# Reading an antibody interface with UPF0235 protein DEA31_01000

The surface this antibody Fv covers on its target, the UPF0235 protein DEA31_01000 from Alphaproteobacteria, consists mostly of strands, together with a short turn and the end of a helix. It mixes exposed backbone, nonpolar patches and charged side chains, many of them arginines. All structures and binding outcomes here are computed, not measured.

Target sequence: MNDSKRTFNVRVIPRARQNRVEIAPDGMLRVHTTAAPADGAANAAVIKMLAAHFDVPKTSIQIVRGASARDKVIQF

Starting design: VH: QVQLQQSGPRLVRPSQTLSLTCAISGDSITSNNVAWSWIRQSPSRGLEWLGRTYVSIKPKNYYAVSVKSRITVNPDTSRNQFTLQLNSVTPEDTALYYCARFGVDPESYEKSAYWGQGTLVTVSS VL: QSALTQPASVSGSPGQSITISCTGTSSNIGRYDYVSWYQQHPDKAPKVLLYDVSKRPSGVSSRFSGSKSGNTASLTISGLQAEDQADYHCSSQEGDEREVFGGGTKLTVL

Backbone model:
Amino acid sequence: MNDSKRTFNVRVIPRARQNRVEIAPDGMLRVHTTAAPADGAANAAVIKMLAAHFDVPKTSIQIVRGASARDKVIQF
Amino acid sequence: QVQLQQSGPRLVRPSQTLSLTCAISGDSITSNNVAWSWIRQSPSRGLEWLGRTYVSIKPKNYYAVSVKSRITVNPDTSRNQFTLQLNSVTPEDTALYYCARFGVDPESYEKSAYWGQGTLVTVSS
Amino acid sequence: QSALTQPASVSGSPGQSITISCTGTSSNIGRYDYVSWYQQHPDKAPKVLLYDVSKRPSGVSSRFSGSKSGNTASLTISGLQAEDQADYHCSSQEGDEREVFGGGTKLTVL
């Protein structure tokens, strides 16, 4: 069991002018991507951006809910 | 339930540092998807966002442009509280100061806000 | 001076609908869907009525609704009640990292 795993709510904002991760004033993580609306094929890009944001390995990040939705739950 | 209890002086002299504390009960300052914020209110300017801290895994602070050179928001995980420090105050910093918790529920994605009781701070000679 | 412009006051009679405007710029309301509305009774902290333009937290009456168009957000209160007499504040994200508030609107129920 990984007793240090943390869970975050993420909103993917597609068709953005640039890729970036933003922390909204309410604590929501917003992942802006230049790609069309995210789903399964785009999830690797989202994970890469979140890994850079948190300074953790990409392999430590899992999408545990909402893999095909804009509102996702990640865990690492 | 989550409660925010404020403490700090009600009178501060010009040029000194205003320091306020917000103690958290019913939640952890390290909770995910939560912003711990300071907001003030005066008759002349209404509500004014001052700054916030995110404490979870990668601490990050954001400050309003108007106070950026003078403000620090410090989380204290061992005491489950966060503080506002505003340096070099003037009478224009006289206001009702609130701490607040803005968060997102992981199940419903519903957003919530909890506010402290407010602390009226007067900056005067 | 507030970054978002609200009318200073609005009035209405019980049962009527009223709308409060909140006008910003392309760097806040025009860019972000993070737009909130707060109700504040005298001597109380603000209470969130709407978030993300139009969403209501649990426990907030469906009489409160919100929308935006361009750089202007709107709060509509239908079926006005005496208890709605309060100050109303809007807020918006400003740039990626900041938040701004309106100057507030005093609603009087006649």

Binder residues are marked heavy or light, with sequential numbering along each chain. Each trial modifies the baseline, the best design so far, and its mutations are carried forward only where stated.

## Trial 1

Problem: What do heavy Y54Q, K58L and G103R do?

Solution: Predicted affinity decreases. Heavy Q54 still touches target I23 but loses the tyrosine's contact with target G27 and its hydrogen bond to the target A24 backbone. Heavy L58 trades a hydrogen bond for packing, and heavy R103 only grazes the target. The missing ring may matter, though it is not tested alone.

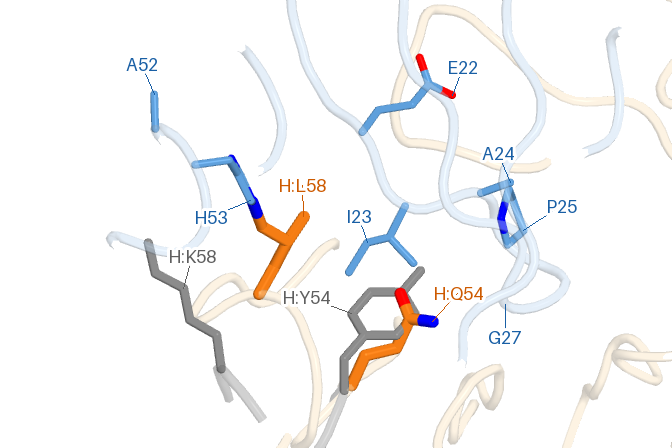
Heavy Y54Q and K58L near target I23, A24 and H53, with old side chains gray, new ones orange and target residues blue. Here and below, any dashes link polar atoms that lie close in one sampled model; the description keeps to bonds found in a majority of the models.

## Trial 2

Problem: How do heavy N32G, R52G and E107R fare?

Solution: Predicted affinity holds about level. The glycines give up hydrogen bonds to target R6 and T7 and contact with target P25. Heavy R107 replaces a salt bridge to target R65 with a backbone hydrogen bond, bringing like charges together. The contacts do not explain this tolerance.

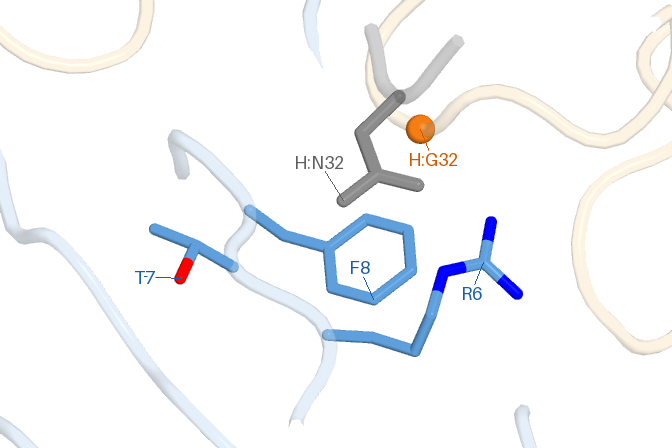
Heavy N32G beside target R6, T7 and F8.

## Trial 3

Problem: What follows from heavy V34G and Y54F with light Y34F?

Solution: Little change in affinity is expected. Heavy F54 loses the hydrogen bond to target A24 but lies against target I23, P25 and G27, suggesting that the hydroxyl is dispensable. Light F34 shifts from target R30 to P25 and D26, while heavy G34 forfeits only a glancing contact.

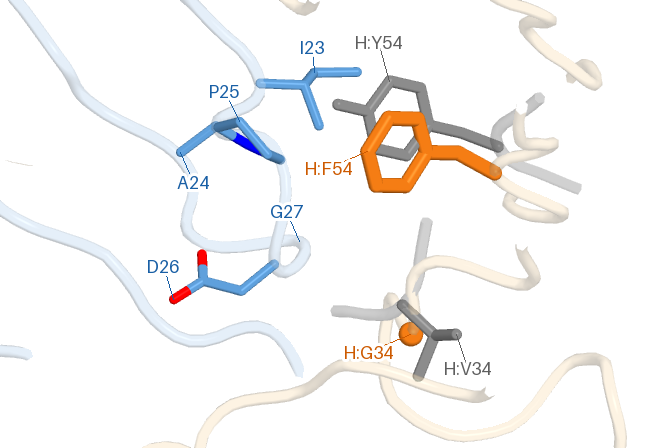
Heavy Y54F and V34G along target I23 through G27.

## Trial 4

Problem: What happens with heavy T30Y, N32T and V34H?

Solution: Binding is predicted to weaken greatly, and no reliable pose emerges. In the baseline, heavy N32 hydrogen bonds to target R6 and T7, while heavy T30 and V34 make little contact. Glycine is tolerated at heavy positions 32 and 34, so added bulk or branching may disturb this loop.

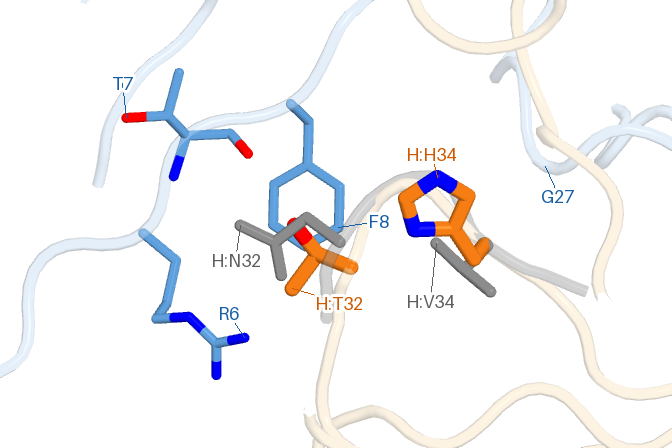
Heavy N32T and V34H overlaid on the baseline pose near target R6, T7, F8 and G27.

## Trial 5

Problem: What does heavy Y54D do alone?

Solution: Predicted affinity decreases sharply, leaving the binder's placement uncertain. Aspartate removes the ring that covers target I23 and G27. It probably also puts a charge where shedding water is costly and no opposite charge compensates.

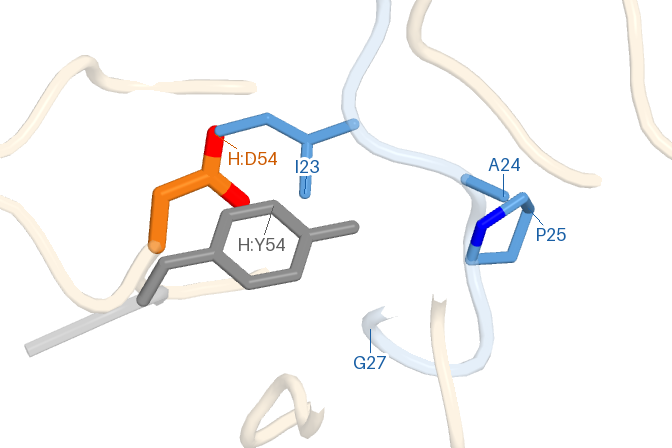
Heavy Y54D overlaid on the baseline pose beside target I23, A24 and G27.

## Trial 6

Problem: How do heavy N32L and N33V combine with light D52N?

Solution: They are expected to hurt badly, and the complex cannot be modelled reliably. Heavy N33 normally hydrogen bonds to the backbone of target N9 and G27, which a valine side chain cannot do. Heavy L32 likewise lacks an amide. These losses may outweigh any relief from removing the light D52 charge near target D26.

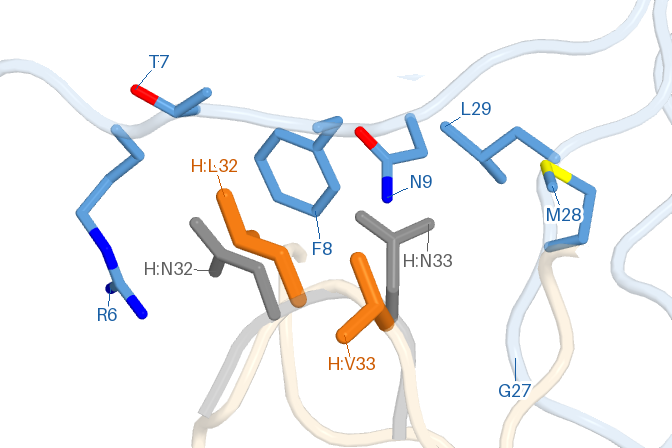
Heavy N33V and N32L overlaid on the baseline pose near target T7, F8, N9 and G27.

## Trial 7

Problem: What is the effect of heavy R52H, K58T and P106Q?

Solution: A large drop in affinity is predicted, with no dependable pose. The original residues touch target P25 and form hydrogen bonds with target H53 and R65, respectively. Any of the replacements could contribute.

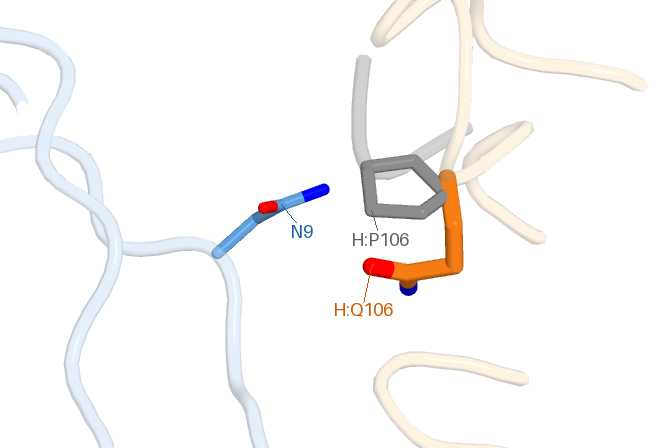
Heavy P106Q overlaid on the baseline pose near target N9.

## Trial 8

Problem: How do heavy Y54L, I57Y and P106S fare?

Solution: They are expected to reduce affinity severely, and the new contacts are uncertain. Heavy I57 nestles among target R6, F8 and F76, where tyrosine may be too large. However, the ring against target I23 and the proline near target R65 disappear too, so the cause is unresolved.

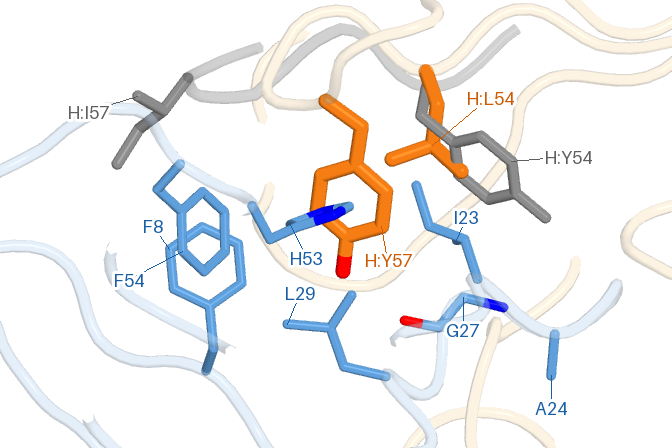
Heavy I57Y and Y54L overlaid on the baseline pose near target F8, I23 and F54.

## Trial 9

Problem: What does heavy P106S do alone?

Solution: Binding is predicted to weaken greatly, again without a settled pose. Heavy P106 bonds to target R65 through its backbone, which serine could also do. Losing proline's rigidity or nonpolar bulk is a likelier explanation, and this mutation could suffice to account for trial 8.

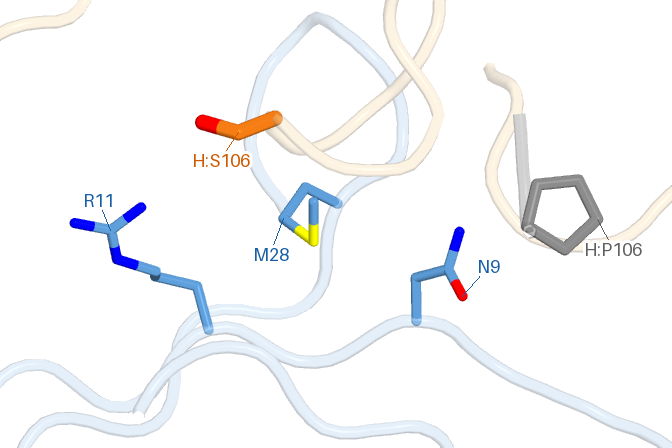
Heavy P106S overlaid on the baseline pose near target N9, R11 and M28.

## Trial 10

Problem: What follows from heavy F102Y and V104P with light Y34P?

Solution: Predicted affinity decreases. Heavy Y102 and light P34 retain contact with target D26 and R30, respectively. Heavy P104 largely loses valine's fit against target N9, D26 and M28, and neighbouring heavy D105 loses its backbone hydrogen bond to target N9. Proline may bend this loop away from the strand.

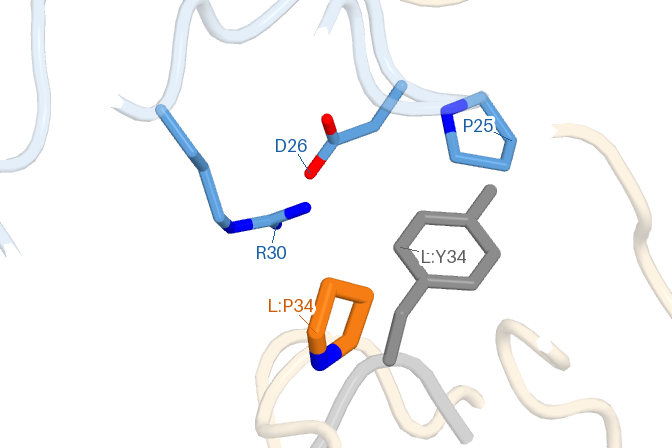
Light Y34P near target P25, D26 and R30.

## Trial 11

Problem: What happens with heavy P106Y and Y109D plus light Q93H?

Solution: Modelled affinity stays about the same. Heavy Y106 keeps the backbone bond to target R65 and adds contact with target T7 and V73. Heavy D109 exchanges broad packing for a hydrogen bond to target N9 and a salt bridge to target R65. Light H93 loses the bond to target R30. Gains and losses may cancel.

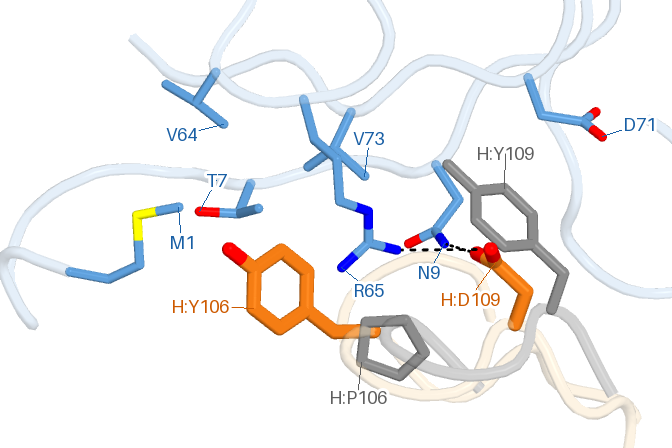
Heavy Y109D and P106Y among target T7, N9, R65 and V73.

## Trial 12

Problem: How do heavy K58Y and V104Y combine with light E99A?

Solution: They are expected neither to help nor to hurt appreciably. Heavy Y58 swaps a hydrogen bond for contact with target V21, I23, H53 and F54. Heavy Y104 bonds to target D26 but leaves target N9, and light A99 settles against target P25 as heavy R52 withdraws. Extra contact does not guarantee a predicted gain.

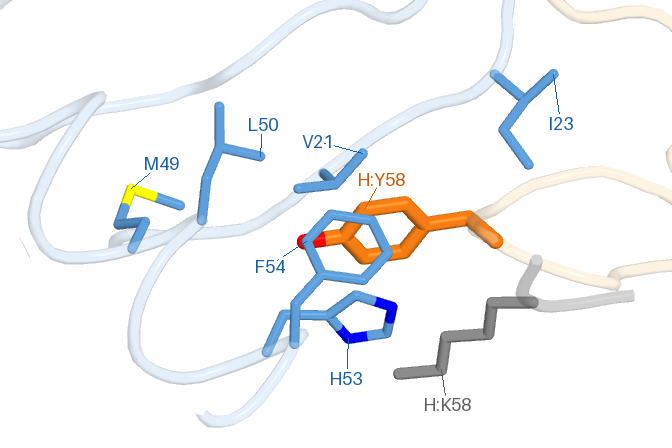
Heavy K58Y near target V21, I23, H53 and F54, with the old binder overlaid on the new pose.

## Trial 13

Problem: What do heavy N32A and S56R with light D96Q do?

Solution: Predicted affinity falls steeply, and no trustworthy pose remains. Light Q96 cannot reproduce aspartate's salt bridge to target R20, while heavy R56 brings bulk and positive charge near target R6. Either may matter more than heavy A32, given the earlier tolerance of glycine there.

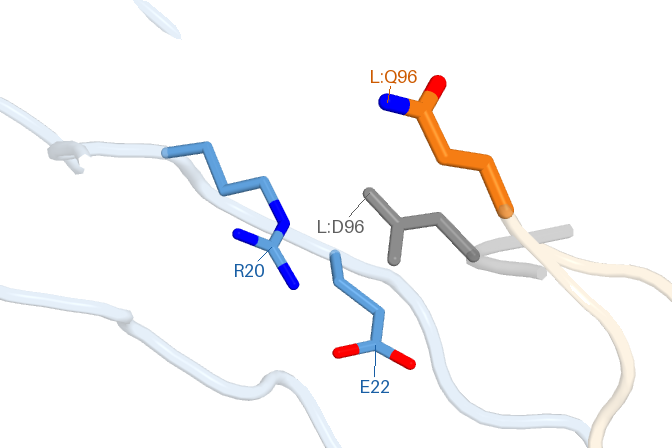
Light D96Q overlaid on the baseline pose beside target R20 and E22.

## Trial 14

Problem: What does heavy Y109F do alone?

Solution: Predicted affinity increases, and this becomes the baseline. The ring stays against target N9, M28, D71 and V73, and now rests on target K72 instead of hydrogen bonding to its backbone. The hydroxyl may have cost more to bury than its bond repaid.

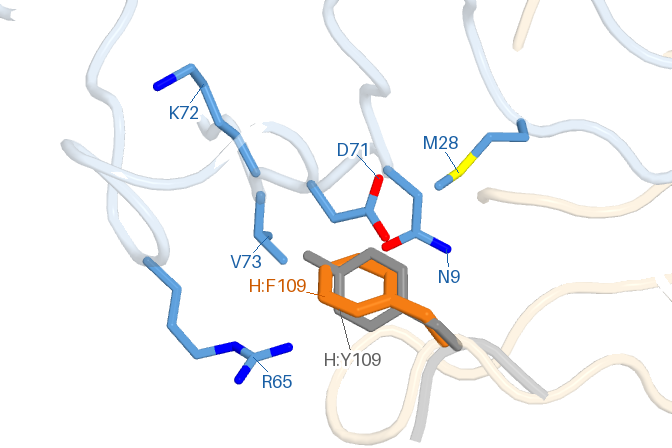
Heavy Y109F among target N9, M28, D71, K72 and V73.

## Trial 15

Problem: How does heavy E107R fare with light Y34D and R98Y?

Solution: The set is predicted to strengthen binding, and all three mutations join the baseline. Light D34 trades ring contacts with target P25, D26 and R30 for salt bridges to target R11 and R30, despite lying near the acidic target D26. Heavy R107 keeps the backbone bond to target R65, and light Y98 only brushes target P25. Charge pairing is a plausible cause, although heavy R52 and Y62 also gain bonds to the target I23 backbone.

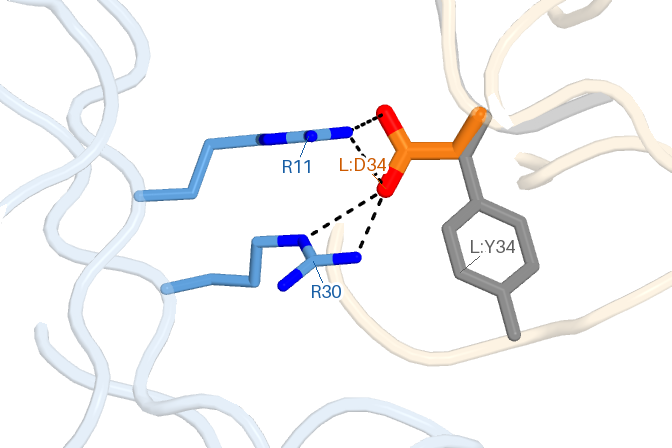
Light Y34D beside target R11 and R30, with the old binder overlaid on the new pose.

## Trial 16

Problem: What follows from heavy R107E with light R31G and Y98A?

Solution: Predicted affinity decreases sharply. Heavy E107 gains a salt bridge to target R65, light G31 loses faint contacts with target I13 through A16, and light A98 remains marginal. Elsewhere, heavy R52 lets go of target I23 and A24. These contacts do not readily explain so large a drop.

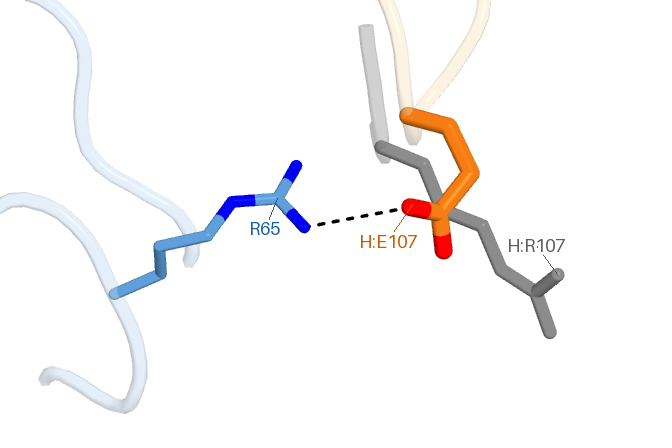
Heavy R107E beside target R65.

## Trial 17

Problem: What happens with heavy A35V and P106Y plus light Q93F?

Solution: They are expected to enhance affinity and are carried into the baseline. Heavy V35 presses against target P25 and G27, which alanine hardly reaches. Heavy Y106 again adds contact with target T7 and V73. Light F93 exchanges a hydrogen bond to target R30 for a fit across target P25, D26 and R30. Fuller packing probably helps, though no mutation earns sole credit.

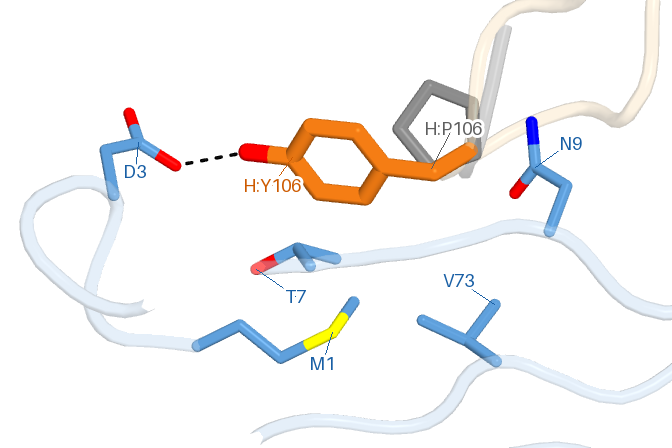
Heavy P106Y near target T7, N9 and V73.

## Trial 18

Problem: What is the effect of heavy R52Y, V104I and R107S?

Solution: Binding is predicted to weaken. All three positions keep their contacts, and heavy I104 adds packing against target N9. However, heavy V35 loses target G27, heavy Y106 loses target V73 and light E97 loses target E22, so the cost may be indirect.

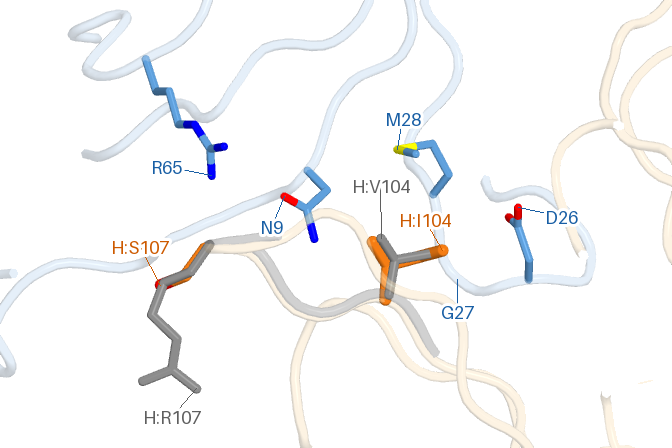
Heavy V104I and R107S near target N9, D26, M28 and R65.

## What this target wants from a binder

The best design comes from trial 17. It carries heavy A35V, P106Y, E107R and Y109F with light Y34D, Q93F and R98Y. Its predicted binding is far stronger than that of the starting design, and its interface is modelled with confidence.

Final design: VH: QVQLQQSGPRLVRPSQTLSLTCAISGDSITSNNVVWSWIRQSPSRGLEWLGRTYVSIKPKNYYAVSVKSRITVNPDTSRNQFTLQLNSVTPEDTALYYCARFGVDYRSFEKSAYWGQGTLVTVSS VL: QSALTQPASVSGSPGQSITISCTGTSSNIGRYDDVSWYQQHPDKAPKVLLYDVSKRPSGVSSRFSGSKSGNTASLTISGLQAEDQADYHCSSFEGDEYEVFGGGTKLTVL

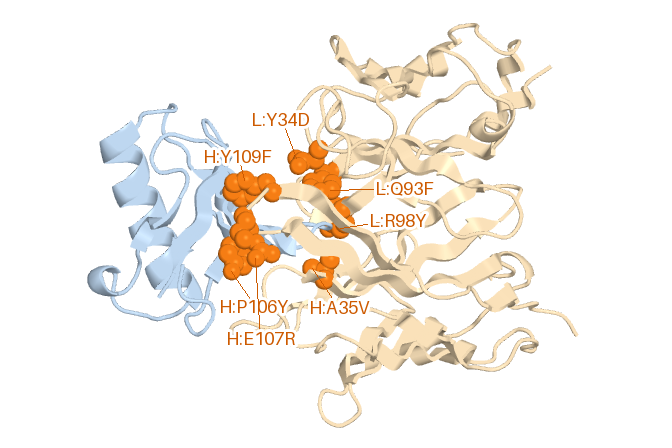
The final complex, with the target pale blue, the binder pale orange and side chains that differ from the start as orange spheres.

The predictions favor phenylalanine at heavy 109 against target D71, K72 and V73, the only gain traced to a single mutation. In combination, they favor tyrosine at heavy 106 over target T7 and V73, with valine at heavy 35 and phenylalanine at light 93 around target P25. They also favor retaining an aromatic ring at heavy 54 beside target I23, along with the branched nonpolar side chains at heavy 57 and 104.

On the polar parts of the surface, the favored design places aspartates at light 34 and 96 opposite target R11, R20 and R30, and keeps asparagine at heavy 33 to bond with exposed backbone. This evidence comes from grouped mutations and is less direct.

The predictions argue most clearly against aspartate at heavy 54 and serine at heavy 106. More tentatively, they discourage proline at heavy 104 and extra bulk across heavy 30 to 34.